Variants of a minibinder against a Streptomyces SCP domain-containing protein

The target was an SCP domain-containing protein from Streptomyces.

Target sequence: MQVDPNELLKLENDARAKAGCNTPLAIDSKVQAAAQKLADDNVGVSHTGSDGSSVQDRLNAAGATYTASAENVSQGTDAAQGHFDRWMNSTGVHKANILNCSYSKTGIAVNGDRVVQVFTN

Starting binder sequence: SGIRRAERSFERGASGLEAFLNRLAEEEARALGEPSPSDAKVTFKDREAARALLDNFIRVVRARQ

The predicted pose of the binder on its target:
């Protein structure tokens, strides 16, 4: 099954609320464009685009305004719940990206079994 | 002790914390392995953003206890 980005976002916002964060993530068109750029590159699980771009390069090219950003990338045939569970069971960094209450903007892009999510403040 | 290492990395500035957290994310990605690999990345442009990220990392790690 394809990952539903809206299901993933809901799971994340529910987890953020449970953790005491009253700032839900919202899809931002510029952050989404940055996420989509990497998802469209057939680079597997990588934070480096086919053009050598970093997450900052992709955000800057999209015109995003931010002082902090993060990126989670996952590959698997799971639905949104499976990708979410894998990130939340991590030892810190994937989960910290999701639960960081300083982030308010996100983009979630899907290409086949790859999910790319970018977060900014 | 991960909290302590994150704090020490931040004492060297925002770039120190960034390097530490991204190295930790690489270690986490290797542990997740195939067939469902995953990886994470963080960046920030200034010390205020780095402080907020450090505080959030500490909060998340402590909530596991």
């Amino acid at each position: 099954m394809q990952v539903d980005p809206n299901e993933l976002l809901k799971l994340e916002n529910d987890a953020r609320a449970k953790a005491g964060c009253n700032t839900p993530l919202a899809i931002d068109s510029k952050v989404q464009a940055a996420a989509q750029k990497l998802a469209d590159d057939n680079v597997g699980v990588s934070h480096t685009g086919s053009d050598g771009s970093s997450v900052q390069d992709r955000l800057n090219a999209a015109g995003a305004t931010y002082t902090a950003s993060a990126e989670n990338v996952s590959q698997g045939t799971d639905a949104a719940q499976g990708h979410f569970d894998r990130w939340m069971n991590s030892t810190g960094v994937h989960k910290a990206n999701i639960l960081n209450c300083s982030y308010s903007k996100t983009g979630i892009a899907v290409n086949g079994d790859r999910v790319v999510q970018v977060f900014t403040n | 002790s991960g909290i302590r290492r994150a704090e020490r990395s931040f004492e060297r500035g925002a770039s120190g914390l960034e390097a530490f957290l991204n190295r930790l994310a690489e270690e986490e990605a290797r542990a997740l392995g195939e067939p469902s690999p995953s990886d994470a990345k963080v960046t920030f442009k200034d010390r205020e953003a780095a402080r907020a990220l450090l505080d959030n990392f500490i909060r998340v790690v402590r909530a596991r206890q």

All structures and binding outcomes described here were predicted by computation, and none was measured.

Asp39Leu on the binder sent predicted binding far up from the starting design. The residue sat on the binder's strand, where both aspartate and leucine lay against target His47 and made backbone hydrogen bonds to target His47, Val73 and His94. Nearby, binder Pro37 left target Val45 and replaced binder Ser36 against target Arg86. Since the contacts of position 39 were unchanged, the likely benefit was that leucine, unlike a charged aspartate, costs little to shield from water. This variant became the template, meaning the best design so far, on which further changes were made and judged.

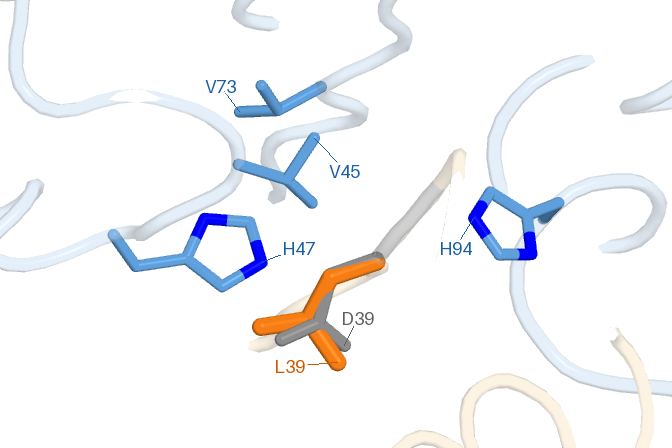
Asp39Leu, with the old side chain in gray, the new one in orange and target Val45, His47, Val73 and His94 in blue. Throughout, dashed lines are the polar contacts of just the one model drawn; the text follows the consensus of the predictions, so the two can differ.

Next came Glu28Trp/Phe44Asp, which greatly worsened predicted binding. In the template, Glu28 on the binder's second helix hydrogen-bonded to target Ser90 and the backbone of target Gly92 and Val93, while Phe44 on the strand rested on target Ala68. The variant could not be placed reliably on the target. It gave up both a polar anchor and an aromatic contact, and this pair alone could not show which mattered more.

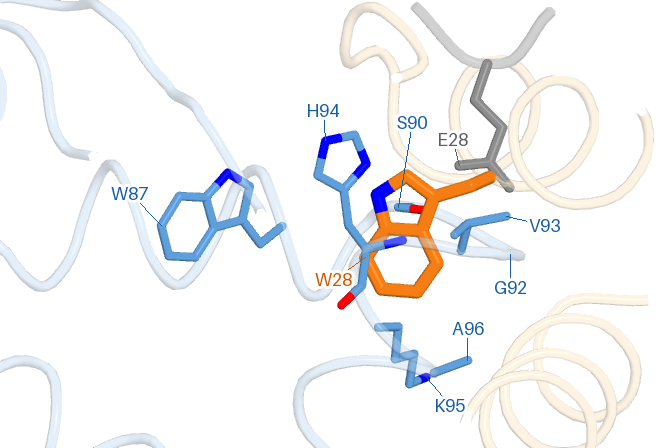
Glu28Trp, with the variant overlaid on the template's pose, near target Ser90, Gly92, Val93 and His94.

When Glu28Gln/Phe57Ile was assessed, the modelled binder underperformed the template by a wide margin. Gln28 only grazed the target's Thr91 to Val93 stretch and made none of the glutamate's hydrogen bonds. On the binder's third helix, Ile57 settled against target Ala96, which phenylalanine had only brushed. Binder Leu24 also lost target Val93, and binder Ser38 lost its bonds to target Val73 and Trp87. The missing glutamate was a plausible cause, although the two changes were not separated.

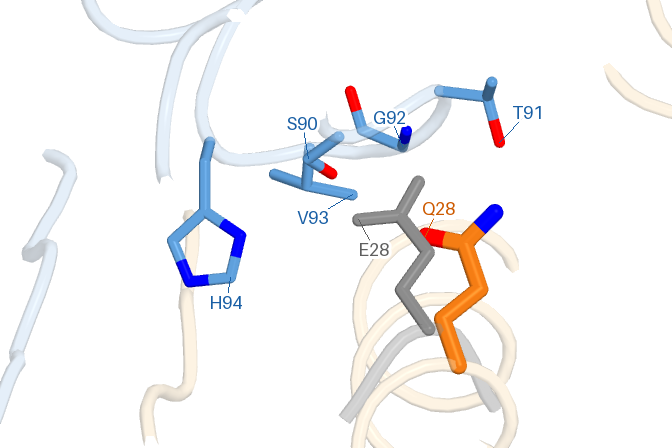
Glu28Gln beside target Ser90, Thr91, Gly92 and Val93.

As a variant of the template, Asp46His was predicted to be a much weaker binder. Asp46 lay in the loop after the binder's strand and made only marginal contact with target Thr67, yet with histidine no dependable binding pose emerged. So slight a contact did not explain so large a loss, though the ring may have suited the loop's shape poorly.

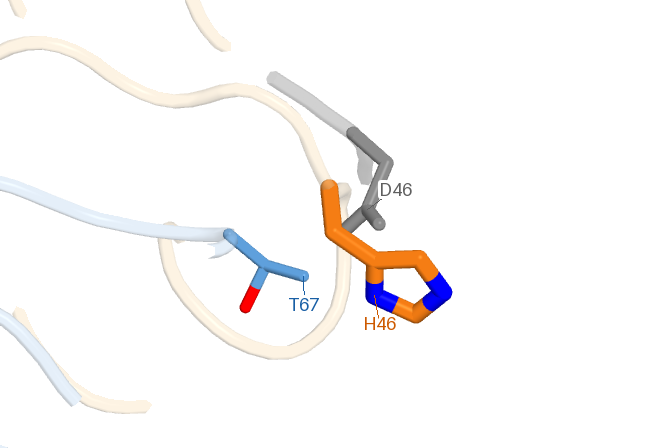
Asp46His next to target Thr67.

What Val60Tyr produced was much weaker computed binding. Val60, on the binder's third helix, nestled against target Lys95, Ala96 and Leu99. Tyrosine kept the latter two but lost Lys95. Farther off, binder Leu24 parted from target Val93 and binder Glu28 from target Gly92, while binder Leu53 met target Asn100. The ring was probably too large for this spot and shifted the helices.

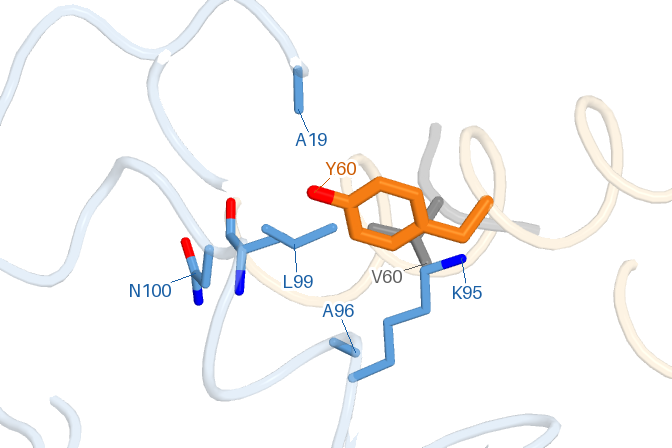
Val60Tyr among target Ala19, Lys95, Ala96, Leu99 and Asn100.

Phe44Asp alone was flagged for a large predicted loss of affinity. Where phenylalanine had rested on target Ala68, aspartate left the binder without a credible placement. A small charged group presumably could not replace the ring's nonpolar packing, either against the target or within the binder. This change was therefore enough to account for the Glu28Trp/Phe44Asp result, though that did not show the tryptophan to be harmless.

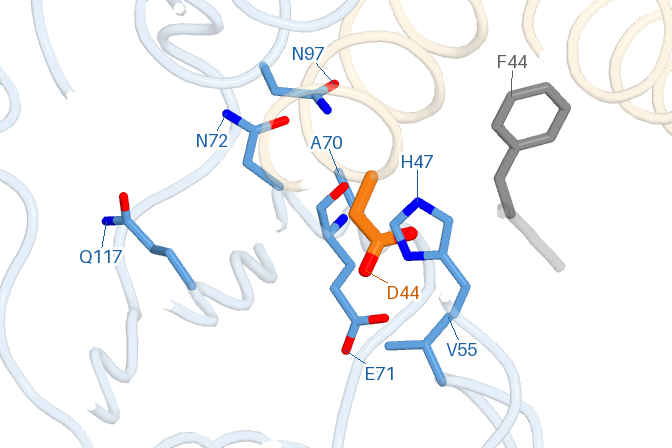
Phe44Asp, with the variant overlaid on the template's pose, shown with target His47, Val55, Ala70, Glu71 and Asn72.

With Glu28Ile on the binder, predicted binding went down relative to the template. Isoleucine merely skimmed target Ser90, Thr91 and Val93, and the glutamate's hydrogen bonds were gone. A carboxylate suits the exposed backbone amides where a helix begins, as one did at target Val93. That would fit the poorer results of all the variants that replaced Glu28.

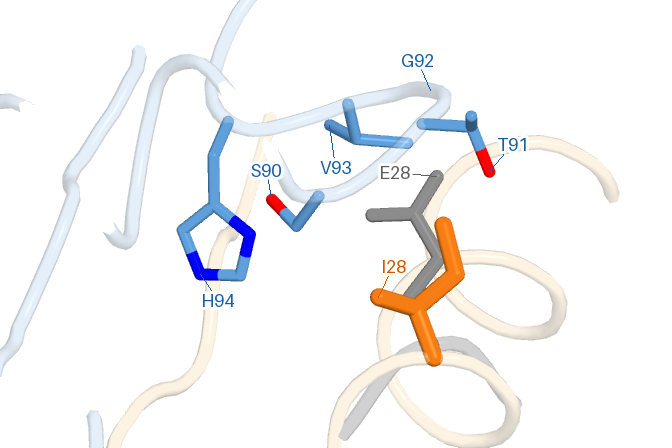
Glu28Ile facing target Ser90, Thr91, Gly92 and Val93.

The next change was Arg64Gly, which tended to leave modelled binding alone. Arg64, near the end of the binder's third helix, had sat close to the like charge of target Lys95, and glycine made no lasting contact. Any relief from repulsion may have been small, or offset by glycine's poor fit to a helix. The template kept its arginine.

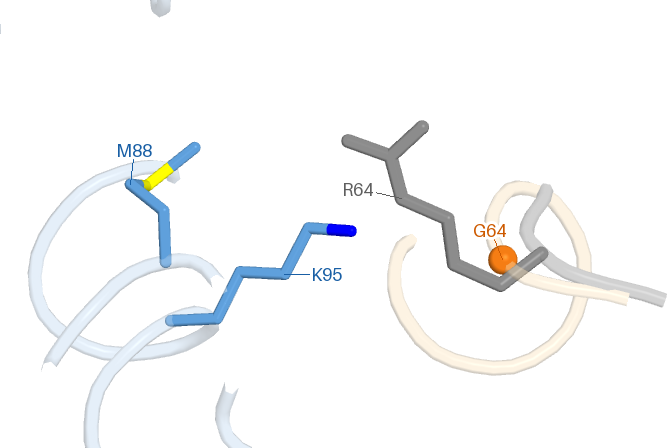
Arg64Gly with target Met88 and Lys95.

On assessment of Ser38Asp, the binder was predicted to underperform the template. Ser38, at the start of the binder's strand, had hydrogen-bonded to target Trp87, His94 and the backbone of Val73. Aspartate kept the Trp87 bond, added one to target Ser74 and formed a salt bridge with target Arg86, but lost the bonds to Val73 and His94. Binder Glu28 also lost its bond to target Val93. The new charge pair apparently did not repay the disturbance to the network around the small hydroxyl.

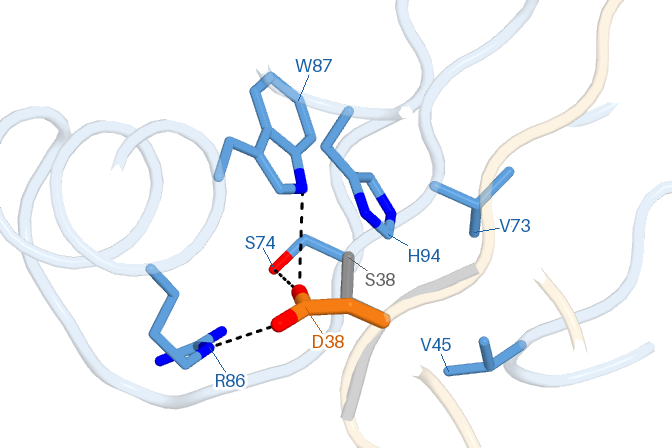
Ser38Asp surrounded by target Val73, Ser74, Arg86, Trp87 and His94.

The Pro37Gln/Ala40His variant was a far weaker binder than the template in the predictions. Pro37, in the loop before the binder's strand, had made backbone hydrogen bonds to target Ser74 and Gln75 and leaned on target Arg86. Ala40, on the strand, had fitted against target Val93 and His94. No trustworthy pose was obtained for the variant, and crowding by histidine in a space suited to a methyl group was one possible reason.

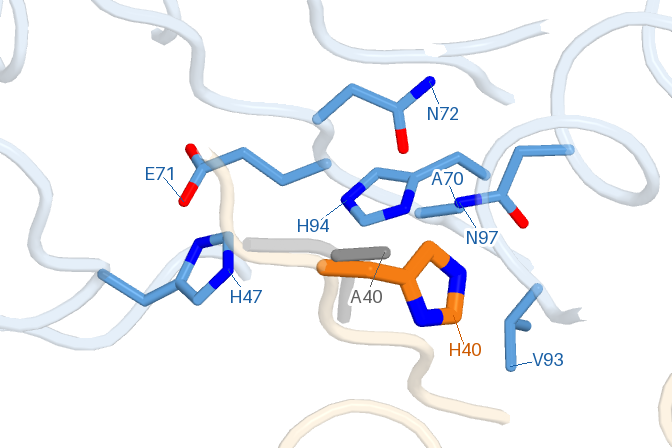
Ala40His near target His47, Asn72, Val93 and His94.

By itself, Pro37Gln produced weaker predicted binding. Glutamine retained the contacts with target Gln75 and Arg86 but lost the backbone bond to target Ser74, and binder Glu28 traded its bonds to target Gly92 and Val93 for one to Thr91. Proline's rigidity may have helped to line up the strand. The loss was milder than with Pro37Gln/Ala40His, suggesting that the histidine had done additional harm.

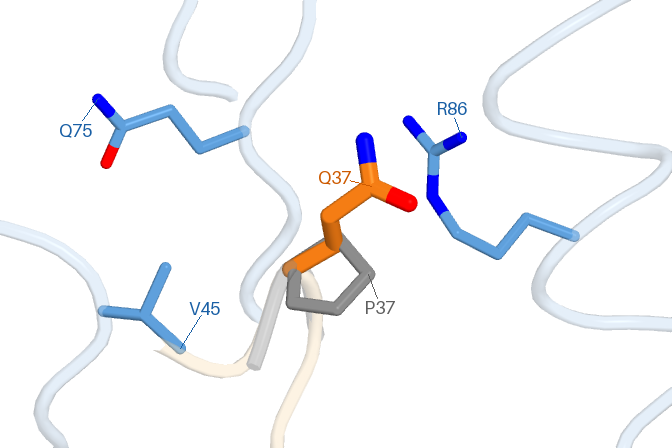
Pro37Gln with target Val45, Gln75 and Arg86.

The flag on Phe57Asn/Val60Gln was a large expected drop in affinity. On the binder's third helix, Asn57 scarcely reached target Ala96, and Gln60 kept target Leu99 but lost Lys95 and Ala96. Binder Asn56 moved its hydrogen bond from the backbone of target Ala96 to that of Leu99. Polar amides probably suited this largely nonpolar patch poorly, but neither change was tested alone.

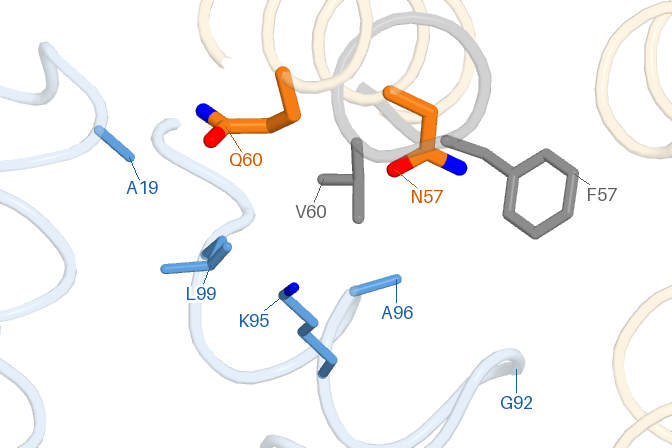
Phe57Asn/Val60Gln opposite target Gly92, Lys95, Ala96 and Leu99.

Gly2Arg/Asp46Thr on the binder brought predicted binding up from the template. Gly2, in the binder's first helix, had no stable contact, whereas arginine lay against target Thr91 and hydrogen-bonded to both its side chain and its backbone. Binder Thr46 packed against target Thr67, which aspartate had only grazed. Either the arginine's long reach or the snugger fit of a compact, neutral threonine could have supplied the gain. Both changes were carried into the template.

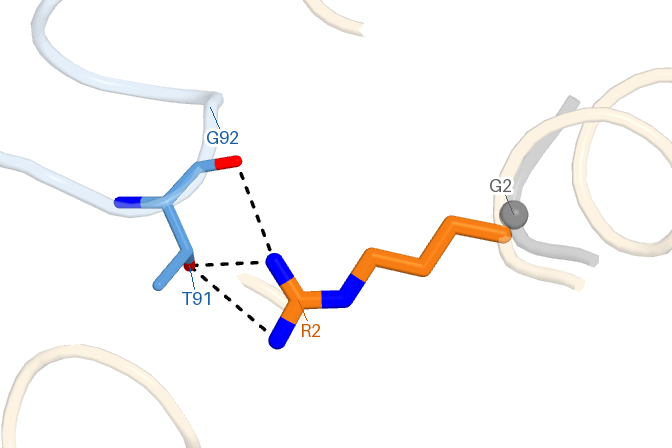
Gly2Arg beside target Thr91 and Gly92.

Then came Phe44Tyr, which worsened computed binding. Either ring rested on target Ala68, but contacts shifted at the other end of the strand. Binder Ser38 exchanged its bond to target His94 for one to Ser74, binder Pro37 lost target Ser74 and Arg86, and binder Pro37 and Leu39 met target Val45. Together with Phe44Asp, this suggested that added polarity was unwelcome here, and phenylalanine stayed.

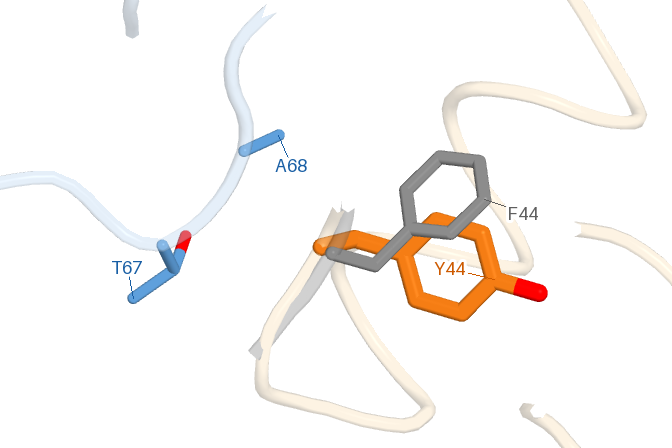
Phe44Tyr near target Thr67 and Ala68.

With Leu53Tyr, the modelled binder outperformed the template. Leucine, on the binder's third helix, had hardly reached target Asn100 and Tyr103. Tyrosine packed against both of them and target Ala96, and hydrogen-bonded to target Asn97. The longer side chain seemed to fill unused space while finding a polar partner. That apparently outweighed the loss of hydrogen bonds from binder Pro37 to target Ser74 and from binder Arg59 to target Leu99. The variant became the template.

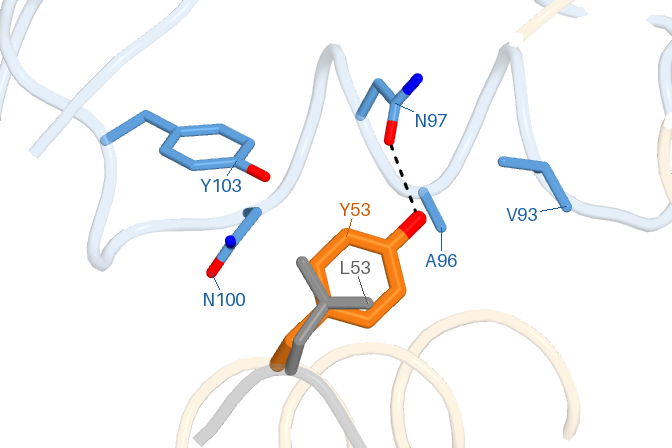
Leu53Tyr among target Ala96, Asn97, Asn100 and Tyr103.

As a variant of that template, Lys41Val was predicted to be about equally effective. Both residues lay against target His47 and paired through the backbone with target Glu71. Valine added a backbone bond to His47 and packing against Glu71, while binder Ser38 lost its packing against target Ser74. This strand position seemed to work mainly through its backbone, and the change was not kept.

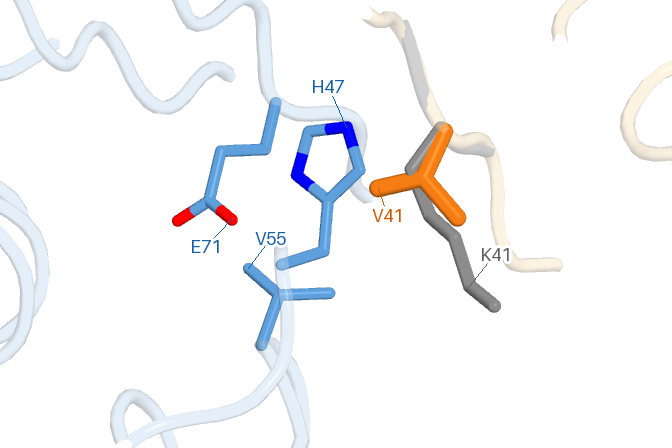
Lys41Val with target His47, Val55 and Glu71.

The best design overall carried Gly2Arg/Asp39Leu/Asp46Thr/Leu53Tyr and was predicted to bind far better than the starting design.

Final binder sequence: SRIRRAERSFERGASGLEAFLNRLAEEEARALGEPSPSLAKVTFKTREAARAYLDNFIRVVRARQ

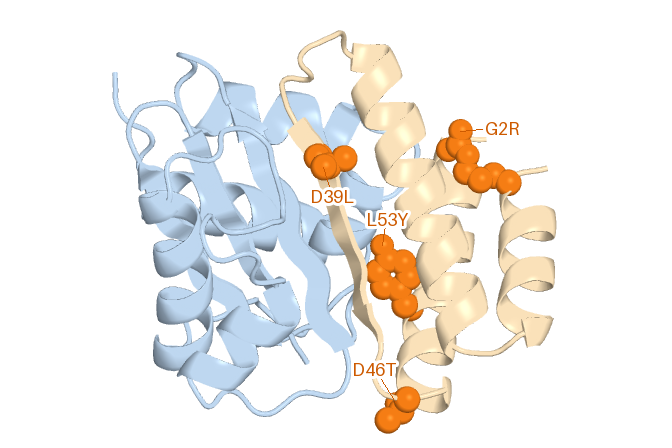
The final complex, with the target in pale blue, the binder in pale orange and the side chains of Gly2Arg/Asp39Leu/Asp46Thr/Leu53Tyr as orange spheres.

The predictions favored a binder whose residues 37 to 45 paired backbone to backbone with the target's edge from Thr67 to Gln75. Along that binder segment they preferred proline at 37, a small hydroxyl at 38, nonpolar leucine over aspartate at 39, probably a small residue at 40, and phenylalanine at 44. On the binder's helices they favored glutamate at 28 to bond with the target's Ser90 to Val93 stretch, tyrosine at 53 to reach target Asn97 and Tyr103, and a compact nonpolar side chain at 60 against target Lys95 and Leu99. Binder Arg2 and Thr46 were favored as a pair, while positions 41 and 64 tolerated the changes tried. The predictions argued against replacing binder Glu28 or Pro37, and against a negative charge at 38, added polarity at 44, histidine at 46, a bulky ring at 60, or polar amides at 57 and 60 together.